Designing a minibinder against a MarR family regulator from Jiangella

This site posed a problem of mixed chemistry. It was a largely helical surface on which arginines lay among alanines and leucines, so a binder had to accommodate positive charge while covering the nonpolar patches in between. The target was a MarR family DNA-binding transcriptional regulator from Jiangella, possibly just one domain of it, and the binder was a 73-residue miniprotein.

Target sequence: MAVTRTAGQDLAGLVLPLAKALAALESSVARRHGMTSWQCAVLRAAAEPPGRTQREIVGAIGYDRNRIVADLDDLERRALLFRRVDDLDRRSNRVEVTAAGRRLARAATRDLRAGTEDLLVAVEPGGERETMLRALTALRDRCADDAWSRAWLRP

Starting binder sequence: SENEVIGQVAHSLFSDLDEEEAKKLAEAVAESDGEISDEEFSRLFGLQFKKMEGEITKEEKAEAREILQKLIQ

Predicted starting complex, target first:
């Protein structure tokens, strides 16, 4: 009779390799479409939903607000998006994706979805997959909770 | 327009060899009414990225030219 490890003992051993594989997928797809991973993430976040501010994009994708400026500059130089001052808040820049930018973002999203769905084939569709995704969401939200962070991540 | 953007990509891909030819190609593409697939559109950006990294091959430049010719006919 085998002694099974507890879920807590297995969590990092399961999640970290998956995180690395998904990051590699994002990098591979982004490069295929002529972008860095972060440029691809920025373009996709700006395209859907449209009309986000630079600040909202930073928040949505978890990027460094200082580093996004260089990526926005490059994407704008390539005519994939442009920025303008928000009419309602002149301290904010709105990011508008061009038709070319939307076409590129759509192509990248299609490939990311295909790669993710191919990975998910290992998990039975329907209830098992939904249960897994719901559990991962709960863990993500728990990691963002100050109570857990204060208890375990303090020096 | 999208073909104007593709023209900019075409100029970027070929300007190191002959600037005048690259400009003519870019203008022809920009003024064209042709269409290419989403995969071909995206591939041109991928090839531009490879060129900027110094990794584009002669065969890949030929591939880019074939795609661009579909726009011009």
């Amino acid at each position: 009779m085998a002694v099974t490890r507890t879920a807590g003992q297995d969590l990092a051993g399961l999640v970290l390799p998956l995180a690395k594989a998904l990051a590699a997928l994002e990098s591979s797809v982004a490069r295929r479409h002529g972008m860095t991973s972060w440029q691809c993430a920025v373009l996709r976040a700006a395209a859907e939903p449209p009309g986000r501010t630079q600040r909202e994009i930073v928040g949505a994708i978890g990027y460094d607000r200082n580093r996004i400026v260089a990526d926005l500059d490059d994407l704008e130089r390539r005519a994939l998006l442009f920025r303008r001052v928000d009419d309602l808040d002149r301290r904010s820049n709105r990011v508008e994706v061009t038709a070319a930018g939307r076409r590129l973002a759509r192509a990248a999203t299609r490939d990311l979805r295909a790669g993710t769905e191919d990975l998910l084939v290992a998990v039975e569709p329907g209830g098992e997959r939904e249960t897994m995704l719901r559990a991962l969401t709960a863990l993500r939200d728990r990691c963002a909770d100050d109570a857990w962070s204060r208890a375990w991540l303090r020096p | 327009s999208e073909n104007e953007v593709i023209g900019q990509v075409a100029h970027s891909l070929f300007s190191d060899l002959d600037e005048e030819e690259a400009k003519k190609l870019a203008e022809a593409v920009a003024e064209s009414d042709g269409e290419i697939s989403d995969e071909e559109f995206s591939r041109l950006f991928g090839l531009q990225f490879k060129k900027m990294e110094g990794e584009i091959t002669k065969e890949e430049k030929a591939e880019a030219r074939e795609i661009l010719q579909k726009l011009i006919q």

All structures and outcomes here were computed by comparing predicted complexes, and none was measured.

In the starting model, the binder's third helix supplied most of the interface, running from R103 and R110 of the target, past H33, L80 and L104, to R31. Its first helix lay against target A99 and A100, and the backbone of binder loop residues I36 and S37 hydrogen-bonded to R103. Each candidate was made from, and compared with, the parent sequence, meaning the best design up to that point. Mutations always refer to the binder.

1. F49L+M52Q changed two residues in the third helix. F49 had rested against target R31, G34, M35 and T36, while M52 had no persistent contact. Predicted affinity rose sharply, and this became the parent sequence. L49 kept only R31 and G34, and Q52 also stayed clear of the target. A smaller side chain at 49 may have let the helix seat better, but the contacts did not explain the gain, and neither mutation was tested alone.

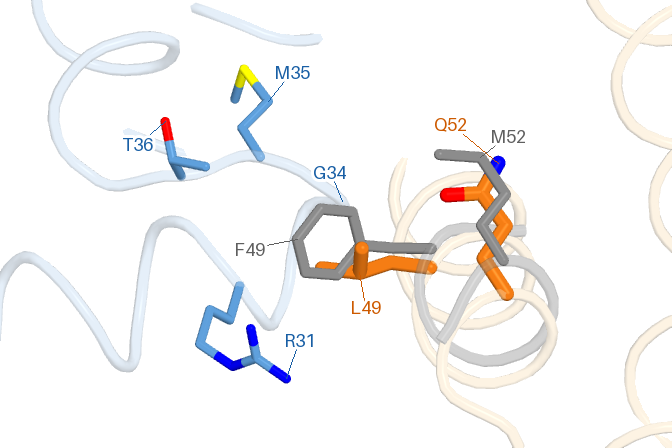
F49L+M52Q beside target R31, G34, M35 and T36, with old side chains in gray, new ones in orange and target residues in blue, as in all the close-ups. These views use one predicted model apiece and draw its polar contacts as dashes; the text follows the consensus of the predictions, so the two can differ.

2. V5I+F41W enlarged two nonpolar residues. V5, in the first helix, had touched target A100, and F41, in the third, had lain across A100 and R103. The pair strongly disfavored predicted binding and was dropped. The binder could no longer be placed reliably. Since both side chains converged on the same alanine, crowding was plausible, though either could have been responsible.

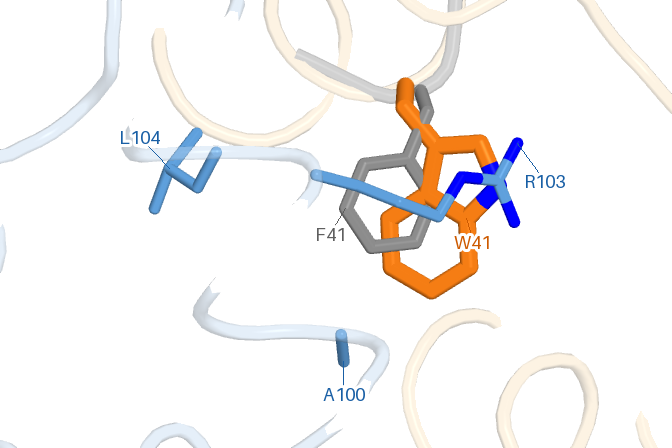
F41W with target A100, R103 and L104.

3. D38W+F41L altered the start of the third helix, where D38 had formed salt bridges to target R103 and R106 and F41 had covered A100 and R103. For predicted binding, the combination was highly detrimental, and the parent sequence was kept. No dependable complex emerged. Removing a carboxylate from among arginines, adding a bulky indole and giving up the phenyl ring could each have contributed.

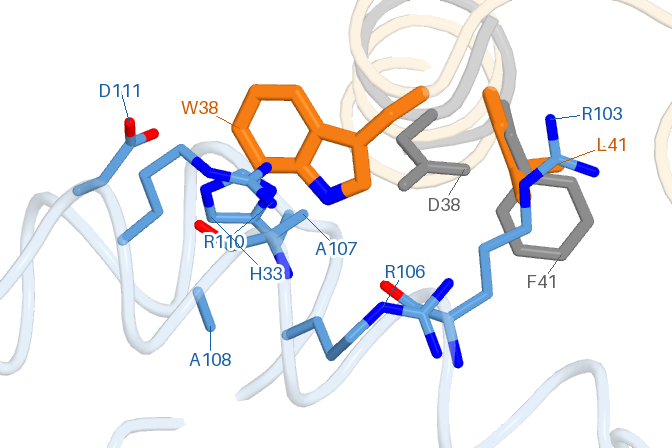
D38W+F41L laid onto the parent's pose, with target residues including H33, R103, R106 and R110.

4. Q8L replaced a first-helix glutamine that had only grazed target R77, R78 and A79. This binder was predicted to bind more strongly and became the parent sequence. L8 merely brushed A79, but binder F41 gained a contact with target L104. The benefit may therefore have been indirect, through a small adjustment in how the helices sat.

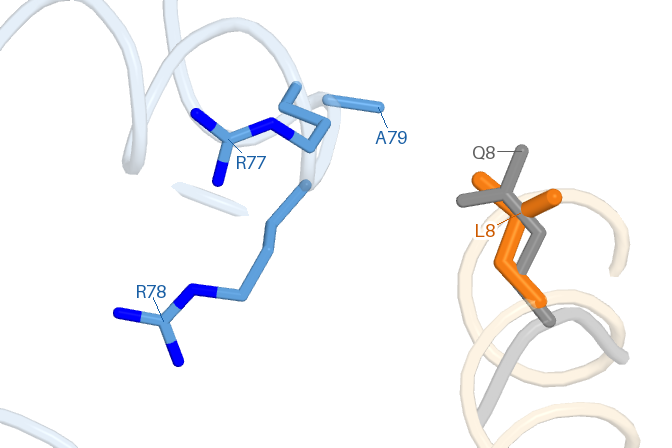
Q8L near target R77, R78 and A79.

5. E53P put proline at the end of the third helix, where E53 had made a salt bridge to target R31. The variant was a far weaker binder in the prediction and was discarded. Its position on the target became uncertain. Proline both removed the charge and took away a backbone amide hydrogen that a helix needs, so the loss could not be assigned to the salt bridge alone.

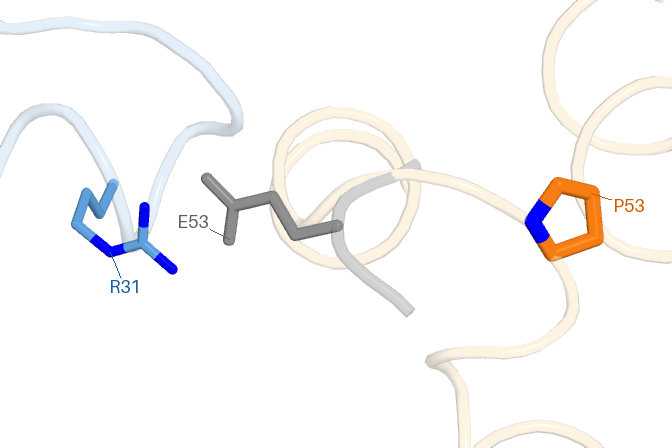
E53P laid onto the parent's pose, with target R31.

6. L8F introduced an aromatic ring where leucine had lightly touched target A79. Predicted binding worsened, and leucine stayed. F8 found no lasting contact with the target. The larger, stiffer side chain may have fitted poorly at this edge, although the contacts offered little explanation.

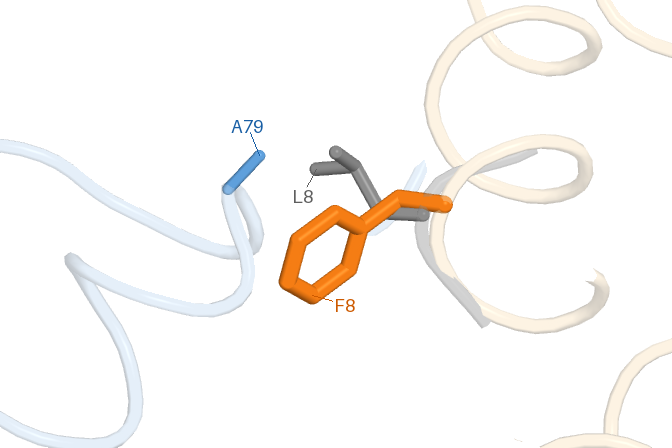
L8F near target A79.

7. G46E added a side chain midway along the third helix, where glycine had made only glancing contact with target R31, R32, H33 and G34. Predicted affinity rose, and the mutation joined the parent sequence. E46 lay against R32, though without a defined salt bridge. Glutamate probably offered both contact surface and a complementary charge, and it is also a better helix former than glycine.

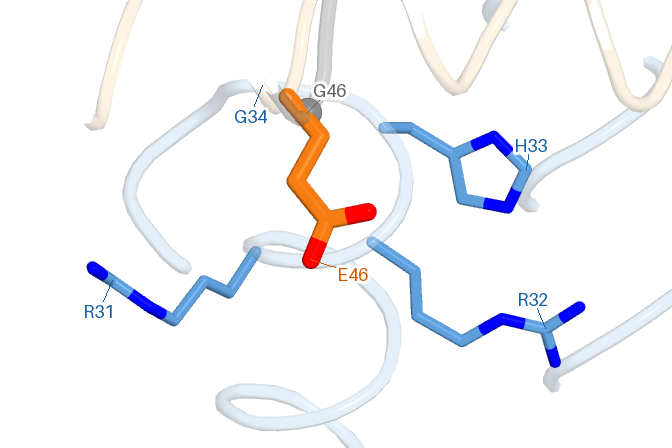
G46E with target R31, R32, H33 and G34.

8. L8G removed the side chain that had been skimming target A79. The change was about neutral for predicted binding, so the parent sequence stood. G8 made no consistent contact, and the salt bridge from binder E55 to target R31 disappeared. With glycine doing about as well as leucine, the earlier gain at position 8 probably owed more to losing glutamine than to any hydrophobic contact.

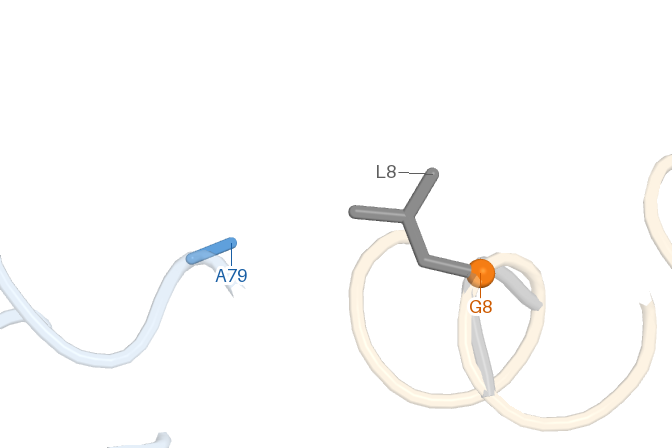
L8G near target A79.

9. E35N+S42D combined a loop mutation with one in the third helix. E35 had not engaged the target consistently, whereas S42 had sat against target H33 and hydrogen-bonded to it. The pair was severely detrimental to predicted binding and was not kept. No well-defined binding mode remained. S42D was the likelier cause because it altered a direct contact, but this candidate could not separate the two.

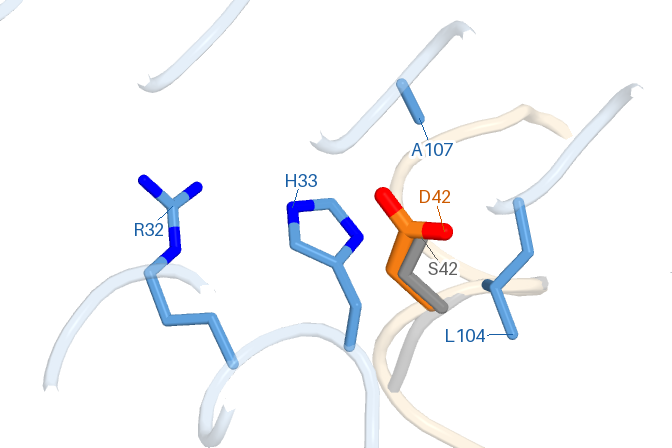
S42D laid onto the parent's pose, with target R32, H33, L104 and A107.

10. F45M+E46M placed methionine at adjacent positions in the third helix. F45 had spanned target L80 and L104, and E46 had contacted R32. This binder was expected to bind more weakly than the parent sequence, which was retained. M45 reached L104 but not L80, M46 touched R31 and R32, and binder L49 lost R31. Poorer coverage of the leucines and the missing negative charge were both reasonable explanations.

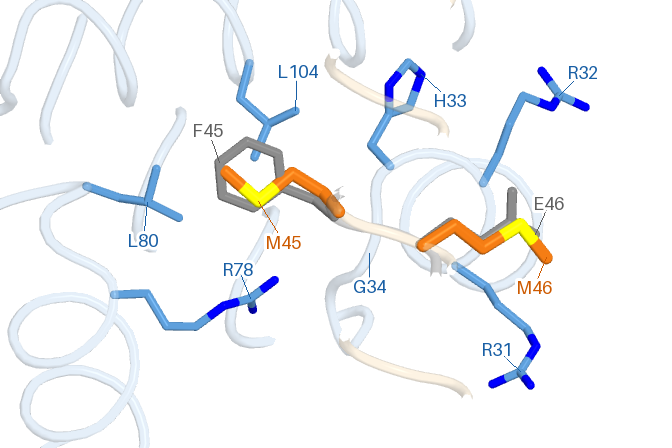
F45M+E46M with target residues including R31, R32, L80 and L104.

11. S42D alone replaced the serine that had nestled against target H33 and hydrogen-bonded to it. The variant was a much weaker predicted binder and was set aside. Again the complex could not be modelled with confidence, so this mutation sufficed for the loss without E35N. A carboxylate is larger than a hydroxyl, costlier to bury and unable to donate a hydrogen bond, any of which might have mattered beside the histidine.

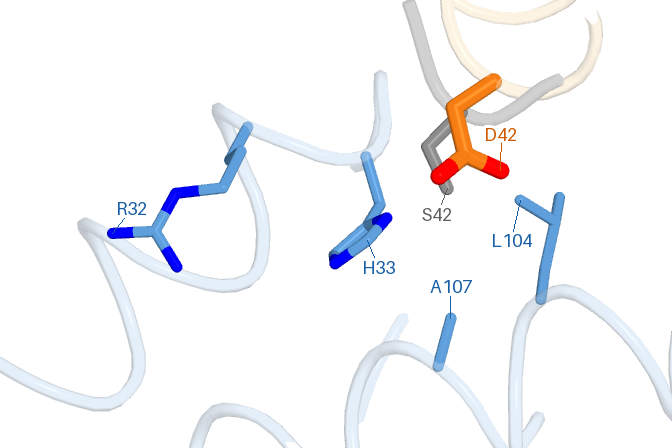
S42D with target R32, H33, L104 and A107.

12. E46D shortened the acidic side chain lying against target R32. Predicted binding worsened, and glutamate was kept. D46 still touched R32, while binder L49 gained target M35 and binder E55 lost its salt bridge to R31. Charge alone was evidently insufficient, and aspartate's shorter reach or lower helix propensity may have accounted for the difference.

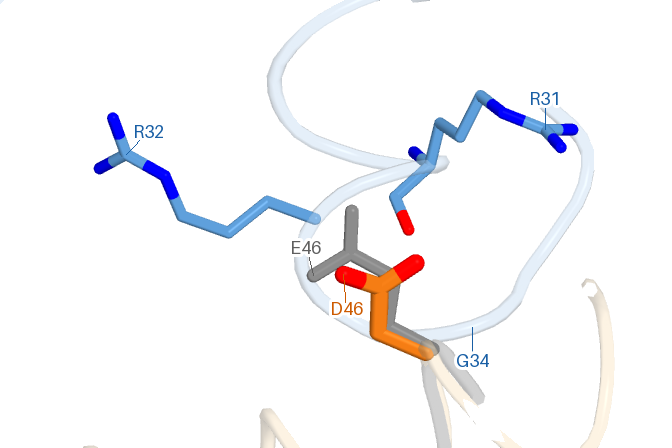
E46D with target R31, R32 and G34.

13. F45Y+Q48M changed two third-helix residues, F45 having covered target L80 and L104 and Q48 having leaned on R78. Predicted affinity fell steeply, leaving the parent sequence in place. The model gave no trustworthy arrangement of the two chains. Burying a tyrosine hydroxyl among leucines could have been costly, but the loss of the polar glutamine beside R78 could not be excluded.

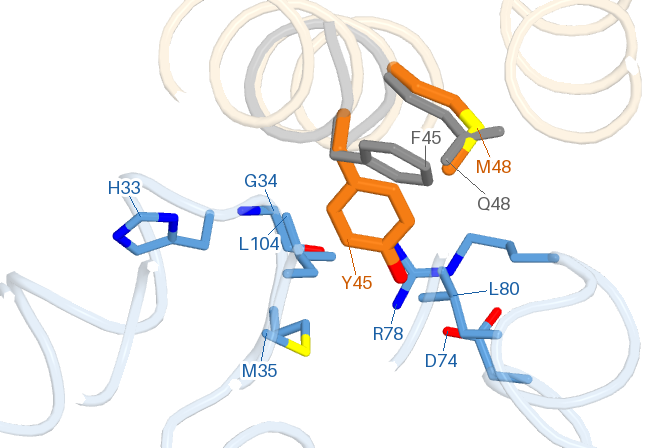
F45Y+Q48M laid onto the parent's pose, with target residues including R78, L80 and L104.

14. Q52Y put a large aromatic residue near the end of the third helix, where glutamine had made marginal contact with target D74. It was essentially neutral for predicted binding and was not carried forward. Y52 formed no stable contact, suggesting that this position lay largely outside the interface.

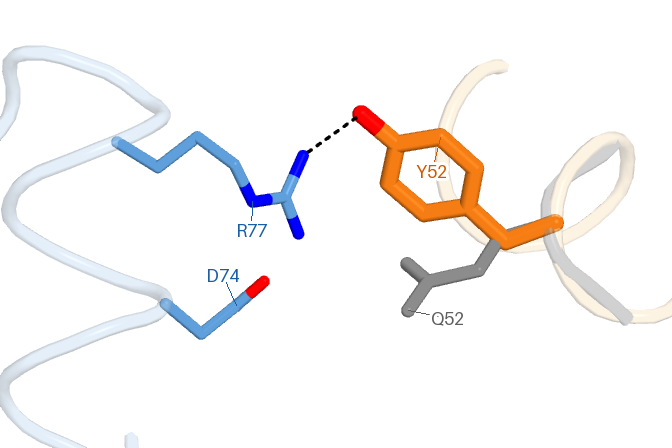
Q52Y near target D74 and R77.

15. E2P replaced the first-helix glutamate that had lain against target A99 and A100 and formed a salt bridge to R103. It was strongly detrimental to predicted binding and was dropped. The binder lost any well-determined placement. Proline is often tolerated at the very start of a helix, so losing the glutamate's contacts seemed a likelier cause than backbone strain.

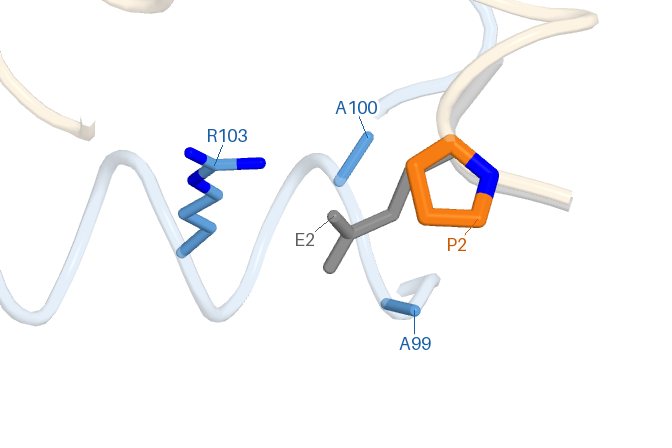
E2P with target A99, A100 and R103.

16. E46K reversed the charge of the residue contacting target R32. This binder was computed to bind more weakly, so E46 remained. K46 still lay against R32, but now brought like charges together. Taken with the glycine and aspartate results, this suggested that the position benefited from length and negative charge in combination.

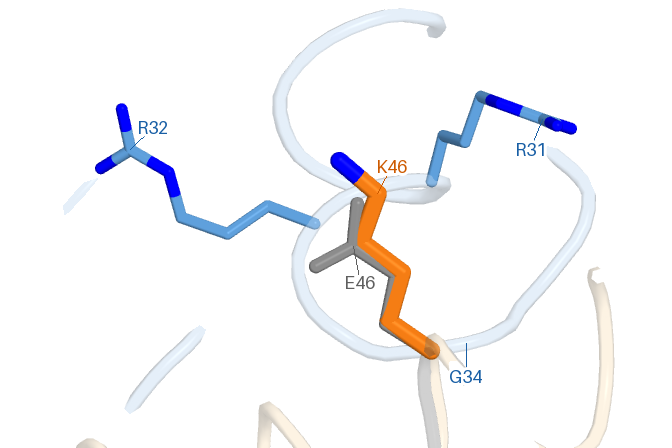
E46K with target R31, R32 and G34.

17. D38N exchanged a carboxylate for an amide at the start of the third helix, where D38 bridged target R103 and R110 in the current parent sequence. The variant was predicted to be a far weaker binder and was not adopted. N38 kept a hydrogen bond to R103, but the salt bridges were gone. Because the two side chains are nearly the same size, this pointed clearly to the importance of the charge.

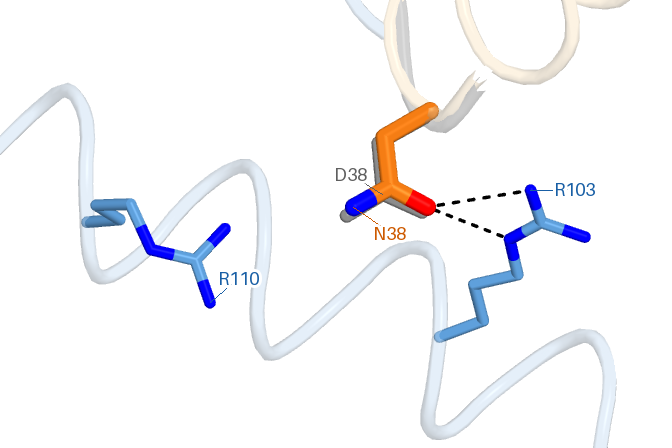
D38N with target R103 and R110.

18. E55Q neutralized a glutamate in the loop after the third helix, which had formed a salt bridge to target R31. Predicted binding held about level, and the parent sequence was unchanged. Q55 only grazed R31. This peripheral ion pair apparently added little, perhaps because binder E53 already served the same arginine, and that agreed with its harmless loss in L8G.

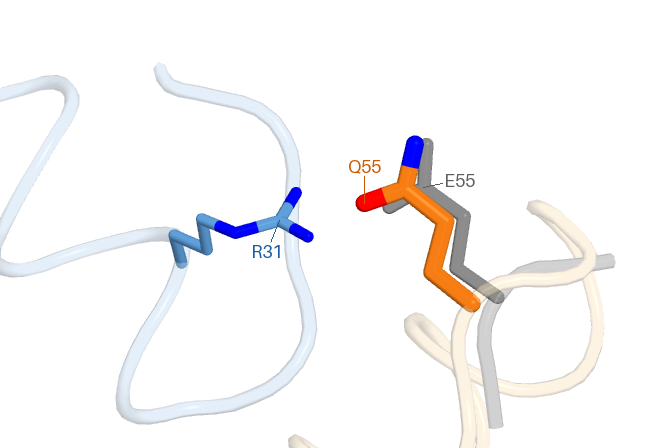
E55Q with target R31.

The best design overall was candidate 7, carrying Q8L+G46E+F49L+M52Q. It was predicted to bind far better than the starting sequence, with a confidently modelled interface.

Final binder sequence: SENEVIGLVAHSLFSDLDEEEAKKLAEAVAESDGEISDEEFSRLFELQLKKQEGEITKEEKAEAREILQKLIQ

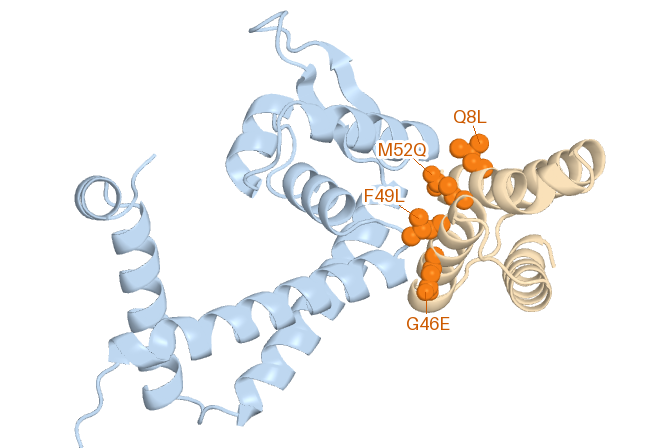
The final complex, with the target in pale blue, the binder in pale orange and the side chains that differ from the start as orange spheres.

The predictions favored a binder that placed acidic side chains at particular target arginines. The clearest case was binder D38, between R103 and R110, where even asparagine was a poor substitute. E2 and the backbone of I36 and S37 completed the setting around R103. Glutamate was preferred at 46, against R32, over glycine, aspartate or lysine. At R31, E53 seemed worth keeping, though it was tested only against proline, while the charge on E55 was dispensable.

Between these charges, the favored design laid binder V5 and F41 over target A100, F41 and F45 over L104, and F45 over L80, with Q48 beside R78 and L49 against R31 and G34. The evidence for these residues came from paired mutations, so their individual contributions remained uncertain. A small hydroxyl at 42 suited target H33, and the peripheral positions 8 and 52 showed little need for direct contact. The predictions argued against aspartate at 42, loss of charge at 38, proline at 2 or 53, phenylalanine or glutamine at 8 and, more tentatively, replacing either central phenylalanine.